Substitutions in a minibinder against a DUF4919 domain-containing protein

The target is a DUF4919 domain-containing protein from Actinomycetes.

Target sequence: MSFDQSMETYALDPTPEHLEVLQRDIMALPDYDPLVQIAAVTTPLQQAGDHQGIVDALTSRMPGLFLAPGAHARLFRAYTELGDQAAADRERKFALLSMDAIRSSGTGEEEHPFRVLRVEDQYEVLAALGQHPSSQRTLSDERGDFDVHTVGEDREVWFELLWRERDRED

Starting binder sequence: MSEEAKKFLDEQVKEIKEYRKKAKPKNAWDKRALAFFTIENAVKLVAHKFGVDEEEVEDYLNQ

In silico complex, binder last:
Amino acid sequence: MSFDQSMETYALDPTPEHLEVLQRDIMALPDYDPLVQIAAVTTPLQQAGDHQGIVDALTSRMPGLFLAPGAHARLFRAYTELGDQAAADRERKFALLSMDAIRSSGTGEEEHPFRVLRVEDQYEVLAALGQHPSSQRTLSDERGDFDVHTVGEDREVWFELLWRERDRED
Amino acid sequence: MSEEAKKFLDEQVKEIKEYRKKAKPKNAWDKRALAFFTIENAVKLVAHKFGVDEEEVEDYLNQ
Repeated sequence: MSFDQSMETYALDPTPEHLEVLQRDIMALPDYDPLVQIAAVTTPLQQAGDHQGIVDALTSRMPGLFLAPGAHARLFRAYTELGDQAAADRERKFALLSMDAIRSSGTGEEEHPFRVLRVEDQYEVLAALGQHPSSQRTLSDERGDFDVHTVGEDREVWFELLWRERDRED
Repeated sequence: MSEEAKKFLDEQVKEIKEYRKKAKPKNAWDKRALAFFTIENAVKLVAHKFGVDEEEVEDYLNQ
């Protein structure tokens, strides 16, 4: 199924099954990078006030950044600064959709981890939850591949790393 | 159609019309996003979300 087709299917009927198909199609895109560092790419441009540079950098990586809440949020802010309110409103909606896709996938507990397409997306979720991770560990077992963040005394937030299963099957 | 469905649809159509009127696509991503943000897709979304035939949704919009 193509990215366009799975995106339309999910937009029309946002079920877990349709989200899983969309996530697989995103991971199959040539410009998808689960280790992308959106903050590192955009921080120098932000410090220089180069809002068009931010748009260029992020849109050149699309559709591979689709459902990255941090990418869509940065595009929203950059388009707003440029006075392109139509694109800004679009990207705000995509940021909300992206965050909802992750937050609806689990609770962050070991038994119901959040499911993420990218390492950096984890930190967007933690920020949205008001959590400040002090440490993290990576673990892999027969259940899958996870990053586990310590966010307080004896409190943890679990993320399943979706691309790791695809990488094993290659 | 329920009042909830009508309200949801009216909000979606208003947002789509404003987006398409103001959109100035300048890159490949802008152009790709414009192709998804249409009244036709809003009709499909509402029909599916609220369990109503697309024709009924279209009839409401044409009043």

All structures and changes in binding described here come from computation, and none has been confirmed by measurement.

What happens when the starting binder takes Asn27→Ser and His48→Phe? Prediction: the variant binds more weakly. Asn27, in a loop, rests against the target's Thr59, which the shorter serine only grazes. His48, in helix 3, hydrogen-bonds to the target's Asp13, whereas phenylalanine has no polar group to offer and finds no steady partner. Either loss could be responsible.

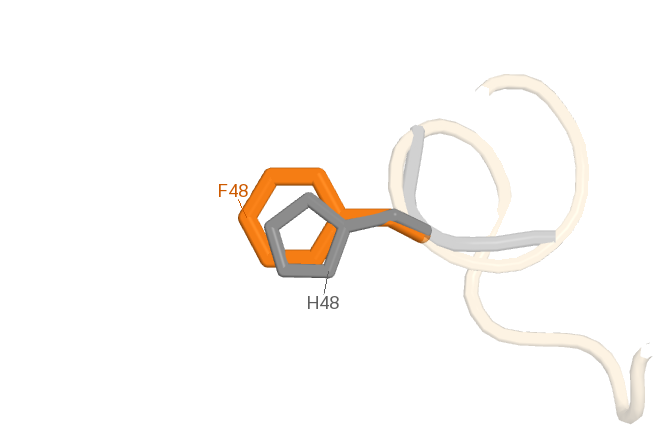
His48→Phe, with the old binder laid onto the new pose and no target residue near enough to draw; close-ups show old side chains in gray, new ones in orange and target residues in blue. Dashes in these pictures mark polar contacts in a single prediction; some don't hold up in repeat predictions, and the text doesn't count them.

How does the binder fare with Phe37→Trp and Lys44→Arg? Prediction: the pair is damaging. Both rings at loop position 37 lie against the target's Lys93. In helix 3, Lys44 forms a salt bridge with the target's Glu8 and touches Leu12. Arginine instead hydrogen-bonds to the target's Tyr10 and Ser104, touches Pro14 and pairs with Asp100. The whole binder sits differently, so these new contacts probably reflect a less favorable placement.

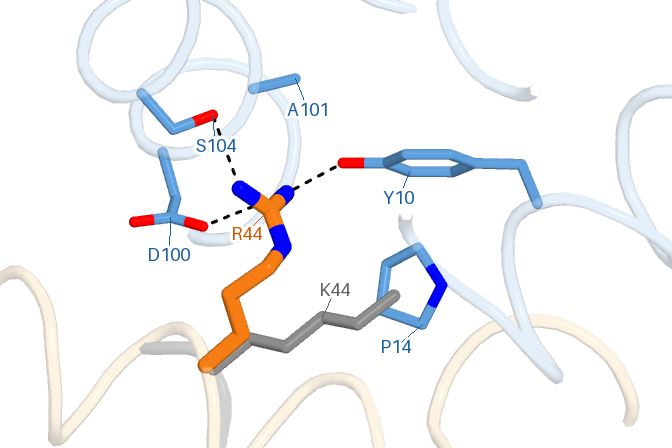
Lys44→Arg near target Tyr10, Pro14, Asp100 and Ser104, with the old binder laid onto the new pose.

What does Asn27→His do alone? Prediction: the variant binds much more weakly. Asparagine sits against the target's Thr59, but with histidine the binder cannot be placed reliably. The ring may be too bulky for this loop position, though no dependable structure shows it.

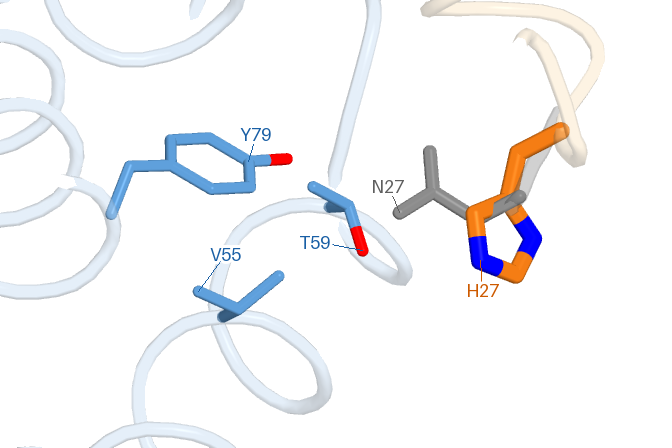
Asn27→His with target Val55, Thr59 and Tyr79.

What follows from Ala33→Met together with Asn62→Ala? Prediction: the variant binds more tightly and becomes the best design so far. In helix 2, Ala33 reaches only the target's Arg90, while the long, nonpolar methionine also meets Met7 and Phe94. Position 62, in helix 4, has no steady target contact either way. Elsewhere, binder Asn27 gains a hydrogen bond to the target's Tyr79, and binder Lys49 replaces His48 as the partner of the target's Asp13. Better hydrophobic filling is a plausible cause, although the two substitutions are not separated.

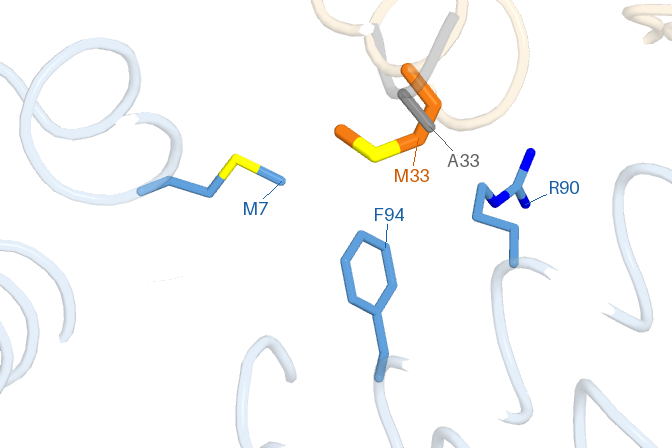
Ala33→Met with target Met7, Arg90 and Phe94.

What if Arg32→Lys and Leu34→Phe are added in helix 2? Prediction: binding is stronger, and both are carried forward. Lysine preserves arginine's salt bridge with the target's Asp4 and adds contact with Phe3. Binder Lys49 also settles against the target's Asp13. Neither residue at position 34 touches the target steadily, so any contribution there is presumably indirect. The credit belongs to the pair.

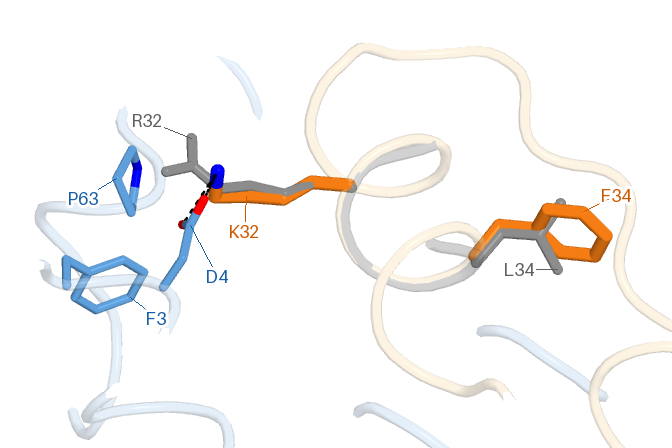
Arg32→Lys and Leu34→Phe with target Phe3, Asp4 and Pro63.

What is the effect of Lys49→Trp in helix 3? Prediction: the variant binds more weakly than the best design so far. Lysine both touches the target's Asp13 and forms a salt bridge with it. Tryptophan keeps the contact but has no charge, which suggests that bulk is a poor replacement for a polar partner beside this carboxylate.

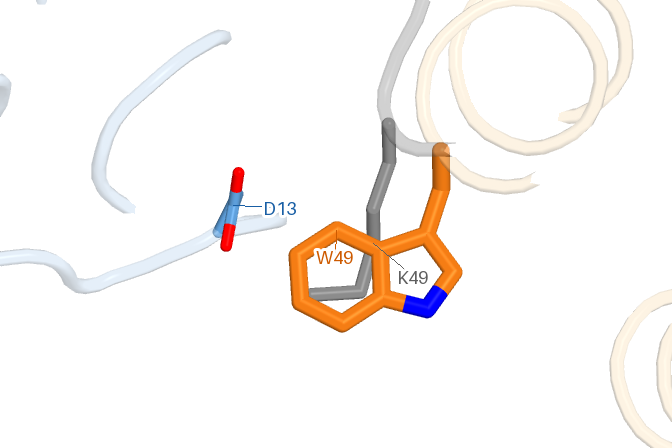
Lys49→Trp with target Asp13.

How do Lys22→Arg and Asn27→Phe work together? Prediction: they are severely damaging. In helix 1, Lys22 only brushes the target's Ala86, while arginine lies against it and forms a salt bridge with Asp89. Phe27 touches the target's Val55 but gives up asparagine's contact with Thr59 and hydrogen bond to Tyr79. Given the histidine result, the ring at position 27 is the likelier cause.

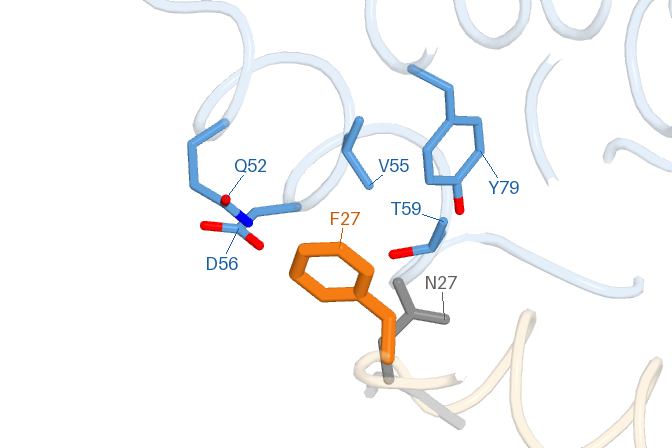
Asn27→Phe with target Val55, Thr59 and Tyr79.

What comes of Asp30→Ile in helix 2? Prediction: binding is far weaker. Aspartate hydrogen-bonds to the target's Tyr79 and forms a salt bridge with Arg90, despite lying near the similarly charged Asp84. Nonpolar isoleucine can make neither bond, and no trustworthy bound arrangement emerges. The carboxylate seems to help anchor the binder.

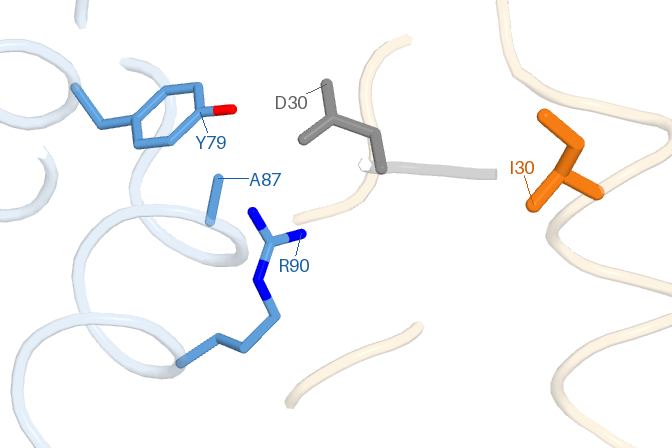
Asp30→Ile with target Tyr79, Ala87 and Arg90, the variant laid onto the earlier design's pose.

What about the loop substitutions Lys24→Ala and Phe37→Met? Prediction: this variant binds more weakly. Position 24 just skims the target's Asp84 with either side chain. Phe37 at this stage lies against the target's Arg90 and Phe94, whereas methionine retains only Arg90, and binder Trp29 loses Phe94 too. Poorer coverage of that ring may matter, as may removing a positive charge near Asp84.

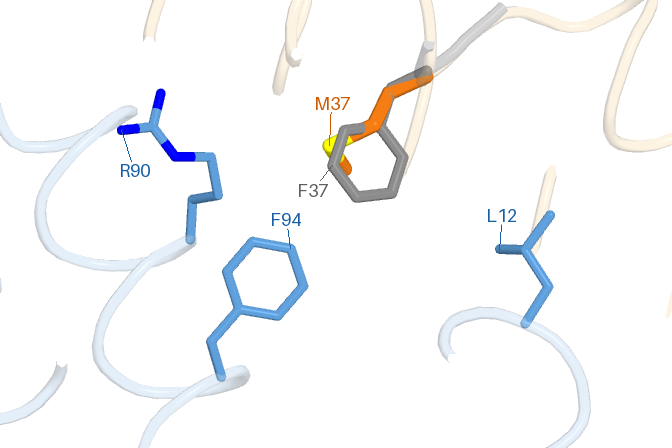
Phe37→Met with target Leu12, Arg90 and Phe94.

How does Tyr19→Leu in helix 1 affect the design? Prediction: it is highly damaging. Tyrosine lies across the target's Ala86 and Arg90 and hydrogen-bonds to the latter. Leucine, shorter and without a hydroxyl, keeps only Ala86. Binder Asn27 also loses its bond to the target's Tyr79, and binder Lys49 lets go of Asp13. Covering Arg90 appears to be an important job for this position.

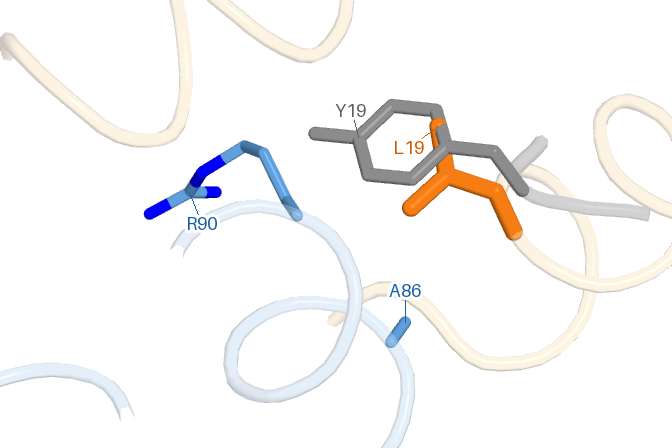
Tyr19→Leu with target Ala86 and Arg90.

And what does Tyr19→Arg do? Prediction: binding is again much weaker. Arginine likewise keeps only the target's Ala86, and the bond from binder Asn27 to the target's Tyr79 disappears. Its charge may repel the target's Arg90, but the feature it shares with leucine is the missing aromatic ring, which probably suits the flat face of Arg90.

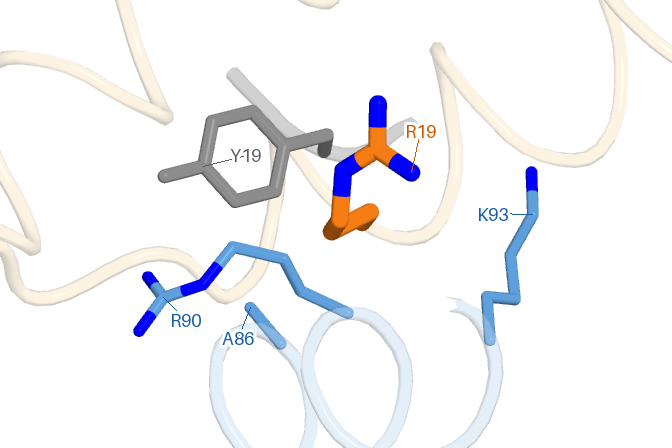
Tyr19→Arg with target Ala86, Arg90 and Lys93.

What happens when Met33→Ala and Ala62→Asn restore two starting residues? Prediction: the variant binds more weakly. Alanine keeps the target's Arg90 but loses Met7 and Phe94, and position 62 still has no steady partner. Binder Tyr19 and Asn27 lose their hydrogen bonds, while binder His48 returns to the target's Asp13 and binder Phe36 gains Ala11. This supports the earlier pair of substitutions, still without isolating methionine.

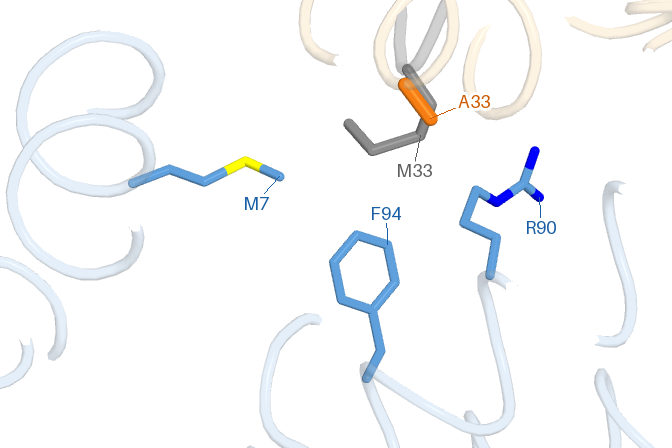
Met33→Ala with target Met7, Arg90 and Phe94.

What does Lys22→Asn change? Prediction: it is tolerated, with binding about the same, and the best design so far keeps lysine. Both side chains only graze the target's Ala86, so the positive charge seems to add little.

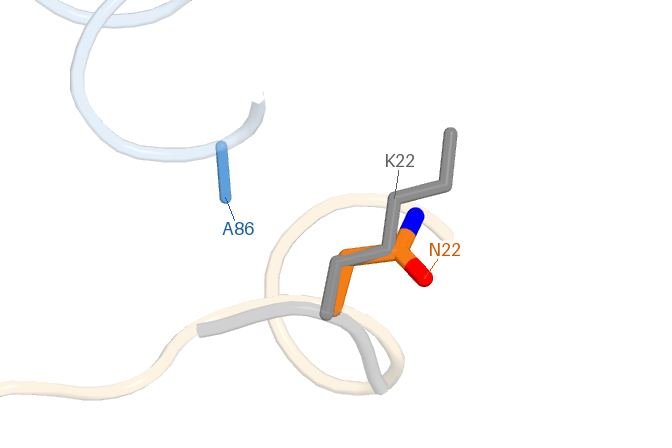
Lys22→Asn with target Ala86.

How does His48→Asn in helix 3 fare? Prediction: it is advantageous, and the variant becomes the best design so far. Histidine has no steady target contact at this stage. The smaller asparagine hydrogen-bonds to the backbone of the target's Leu12 and nestles against Asp13. Binder Asn41 and Lys44 also gain contact with that leucine, and binder Phe36 with the target's Ala11. The closer fit here apparently outweighs losing the hydrogen bonds from binder Tyr19 and Asn27 and the contact between binder Met33 and the target's Met7.

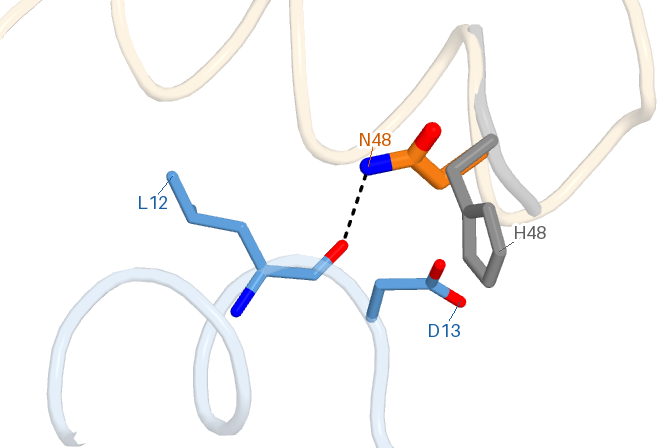
His48→Asn with target Leu12 and Asp13, the old binder laid onto the new pose.

What results from Lys22→Asn combined with Phe37→Leu? Prediction: binding is essentially unchanged, and neither is carried forward. Position 22 still just brushes the target's Ala86. Leu37 holds the target's Arg90 but loses Phe94, as methionine did. That lost contact alone is therefore unlikely to explain the predicted weakening of the variant with Met37.

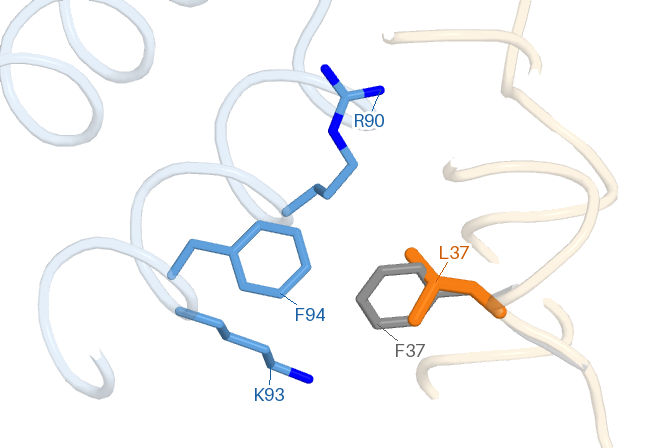
Phe37→Leu with target Arg90, Lys93 and Phe94.

Does Lys22→Thr make a difference? Prediction: it is tolerated, and the best design so far stands. Short, branched threonine makes the same glancing contact with the target's Ala86 as lysine, as expected of a position at the interface's edge.

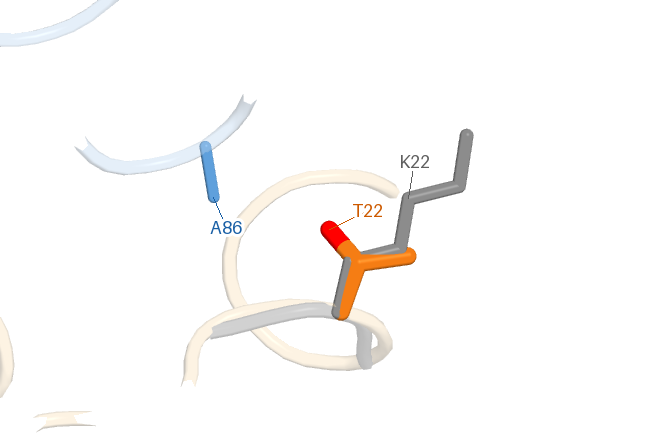
Lys22→Thr with target Ala86.

What is the outcome of Asp30→Ser? Prediction: the variant binds more weakly. Serine loses the hydrogen bond to the target's Tyr79 and the salt bridge with Arg90, which it now hardly reaches. Binder Trp29 also loses its hydrogen bond to the target's Glu91, and new contacts, including a bond from binder Gln12 to the target's Lys93, do not appear to compensate. A small polar residue seems less disruptive than isoleucine, yet neither replaces the carboxylate.

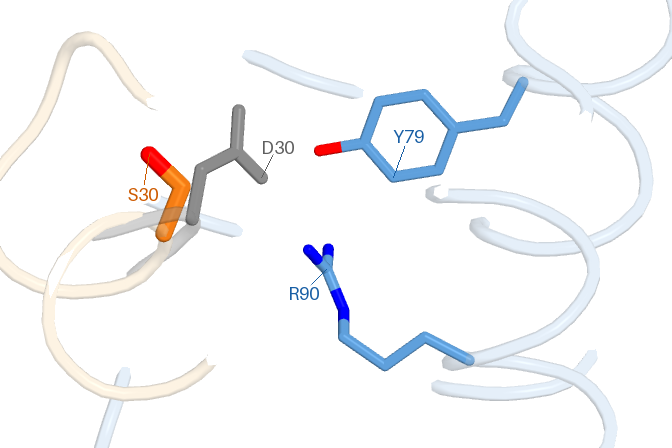
Asp30→Ser with target Tyr79 and Arg90.

What does Lys22→Arg do by itself? Prediction: binding stays about the same, and lysine is retained. Like lysine, arginine only skims the target's Ala86, and this time it forms no salt bridge with Asp89. Although the surrounding design has changed, this points further toward Phe27 as the trouble in the earlier pairing.

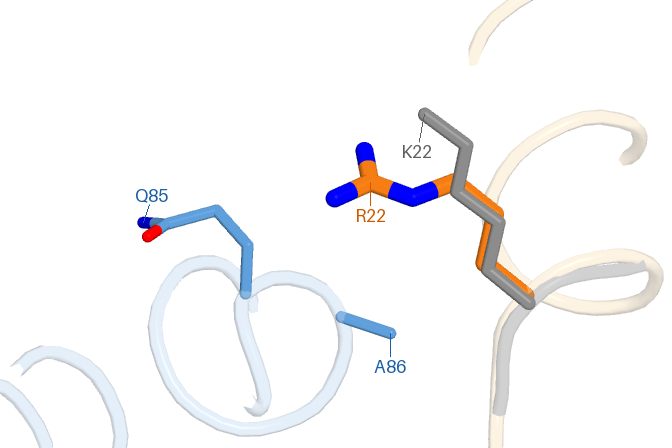
Lys22→Arg with target Gln85 and Ala86.

How does the binder respond to Asn27→Leu and Phe36→Leu? Prediction: binding is far weaker. Leu27 trades asparagine's firm contact with the target's Thr59 for faint ones with Gln52, Val55, Asp56 and Thr59. In helix 2, Phe36 spans the target's Met7, Glu8, Ala11 and Leu12, while the smaller leucine reaches only Met7. Binder Met33 regains the target's Met7, apparently to little avail. Either substitution, or both, could account for the drop.

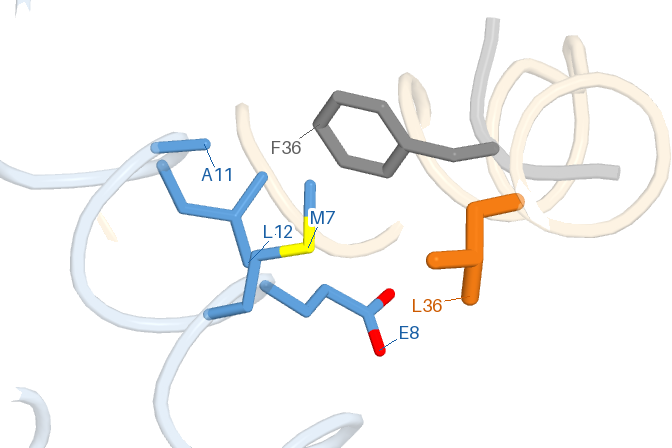
Phe36→Leu with target Met7, Glu8, Ala11 and Leu12.

The best design overall is the variant that introduced His48→Asn, which also carries Arg32→Lys, Ala33→Met, Leu34→Phe and Asn62→Ala. It is predicted to bind much more tightly than the starting binder, and its interface is modelled with confidence.

Final binder sequence: MSEEAKKFLDEQVKEIKEYRKKAKPKNAWDKKMFAFFTIENAVKLVANKFGVDEEEVEDYLAQ

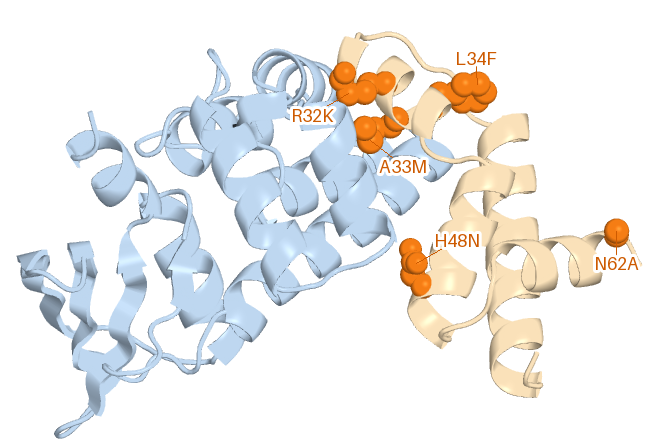
The whole final complex, with the target in pale blue, the binder in pale orange and side chains that differ from the start as orange spheres.

For this target, the predictions favor a binder that surrounds the target's Arg90, with an aromatic tyrosine at binder position 19, a carboxylate at 30 and hydrophobic side chains at 33 and 37. Methionine at 33 also reaches the target's Phe94, while 37 accepts phenylalanine or leucine. Binder Trp29, never substituted, covers the target's Thr59, Met62, Pro63 and Phe66 and hydrogen-bonds to Glu91. Beside it, asparagine is the preferred residue at 27.

Along the target's stretch from Met7 to Asp13, the predictions favor a broad ring at binder position 36 and a small amide at 48 that can bond to the backbone of the target's Leu12, against which binder Asn41, Lys44 and Leu45 also rest. Salt bridges join binder Lys32 to the target's Asp4 and binder Glu15 to the target's Lys93. Binder position 22 accepts varied polar residues.

The predictions argue against replacing the binder's Tyr19 with leucine or arginine, removing the charge at 30, or putting tryptophan at 49. Every variant that alters Asn27 also fares worse, especially with a ring or leucine there, although only histidine is tested alone.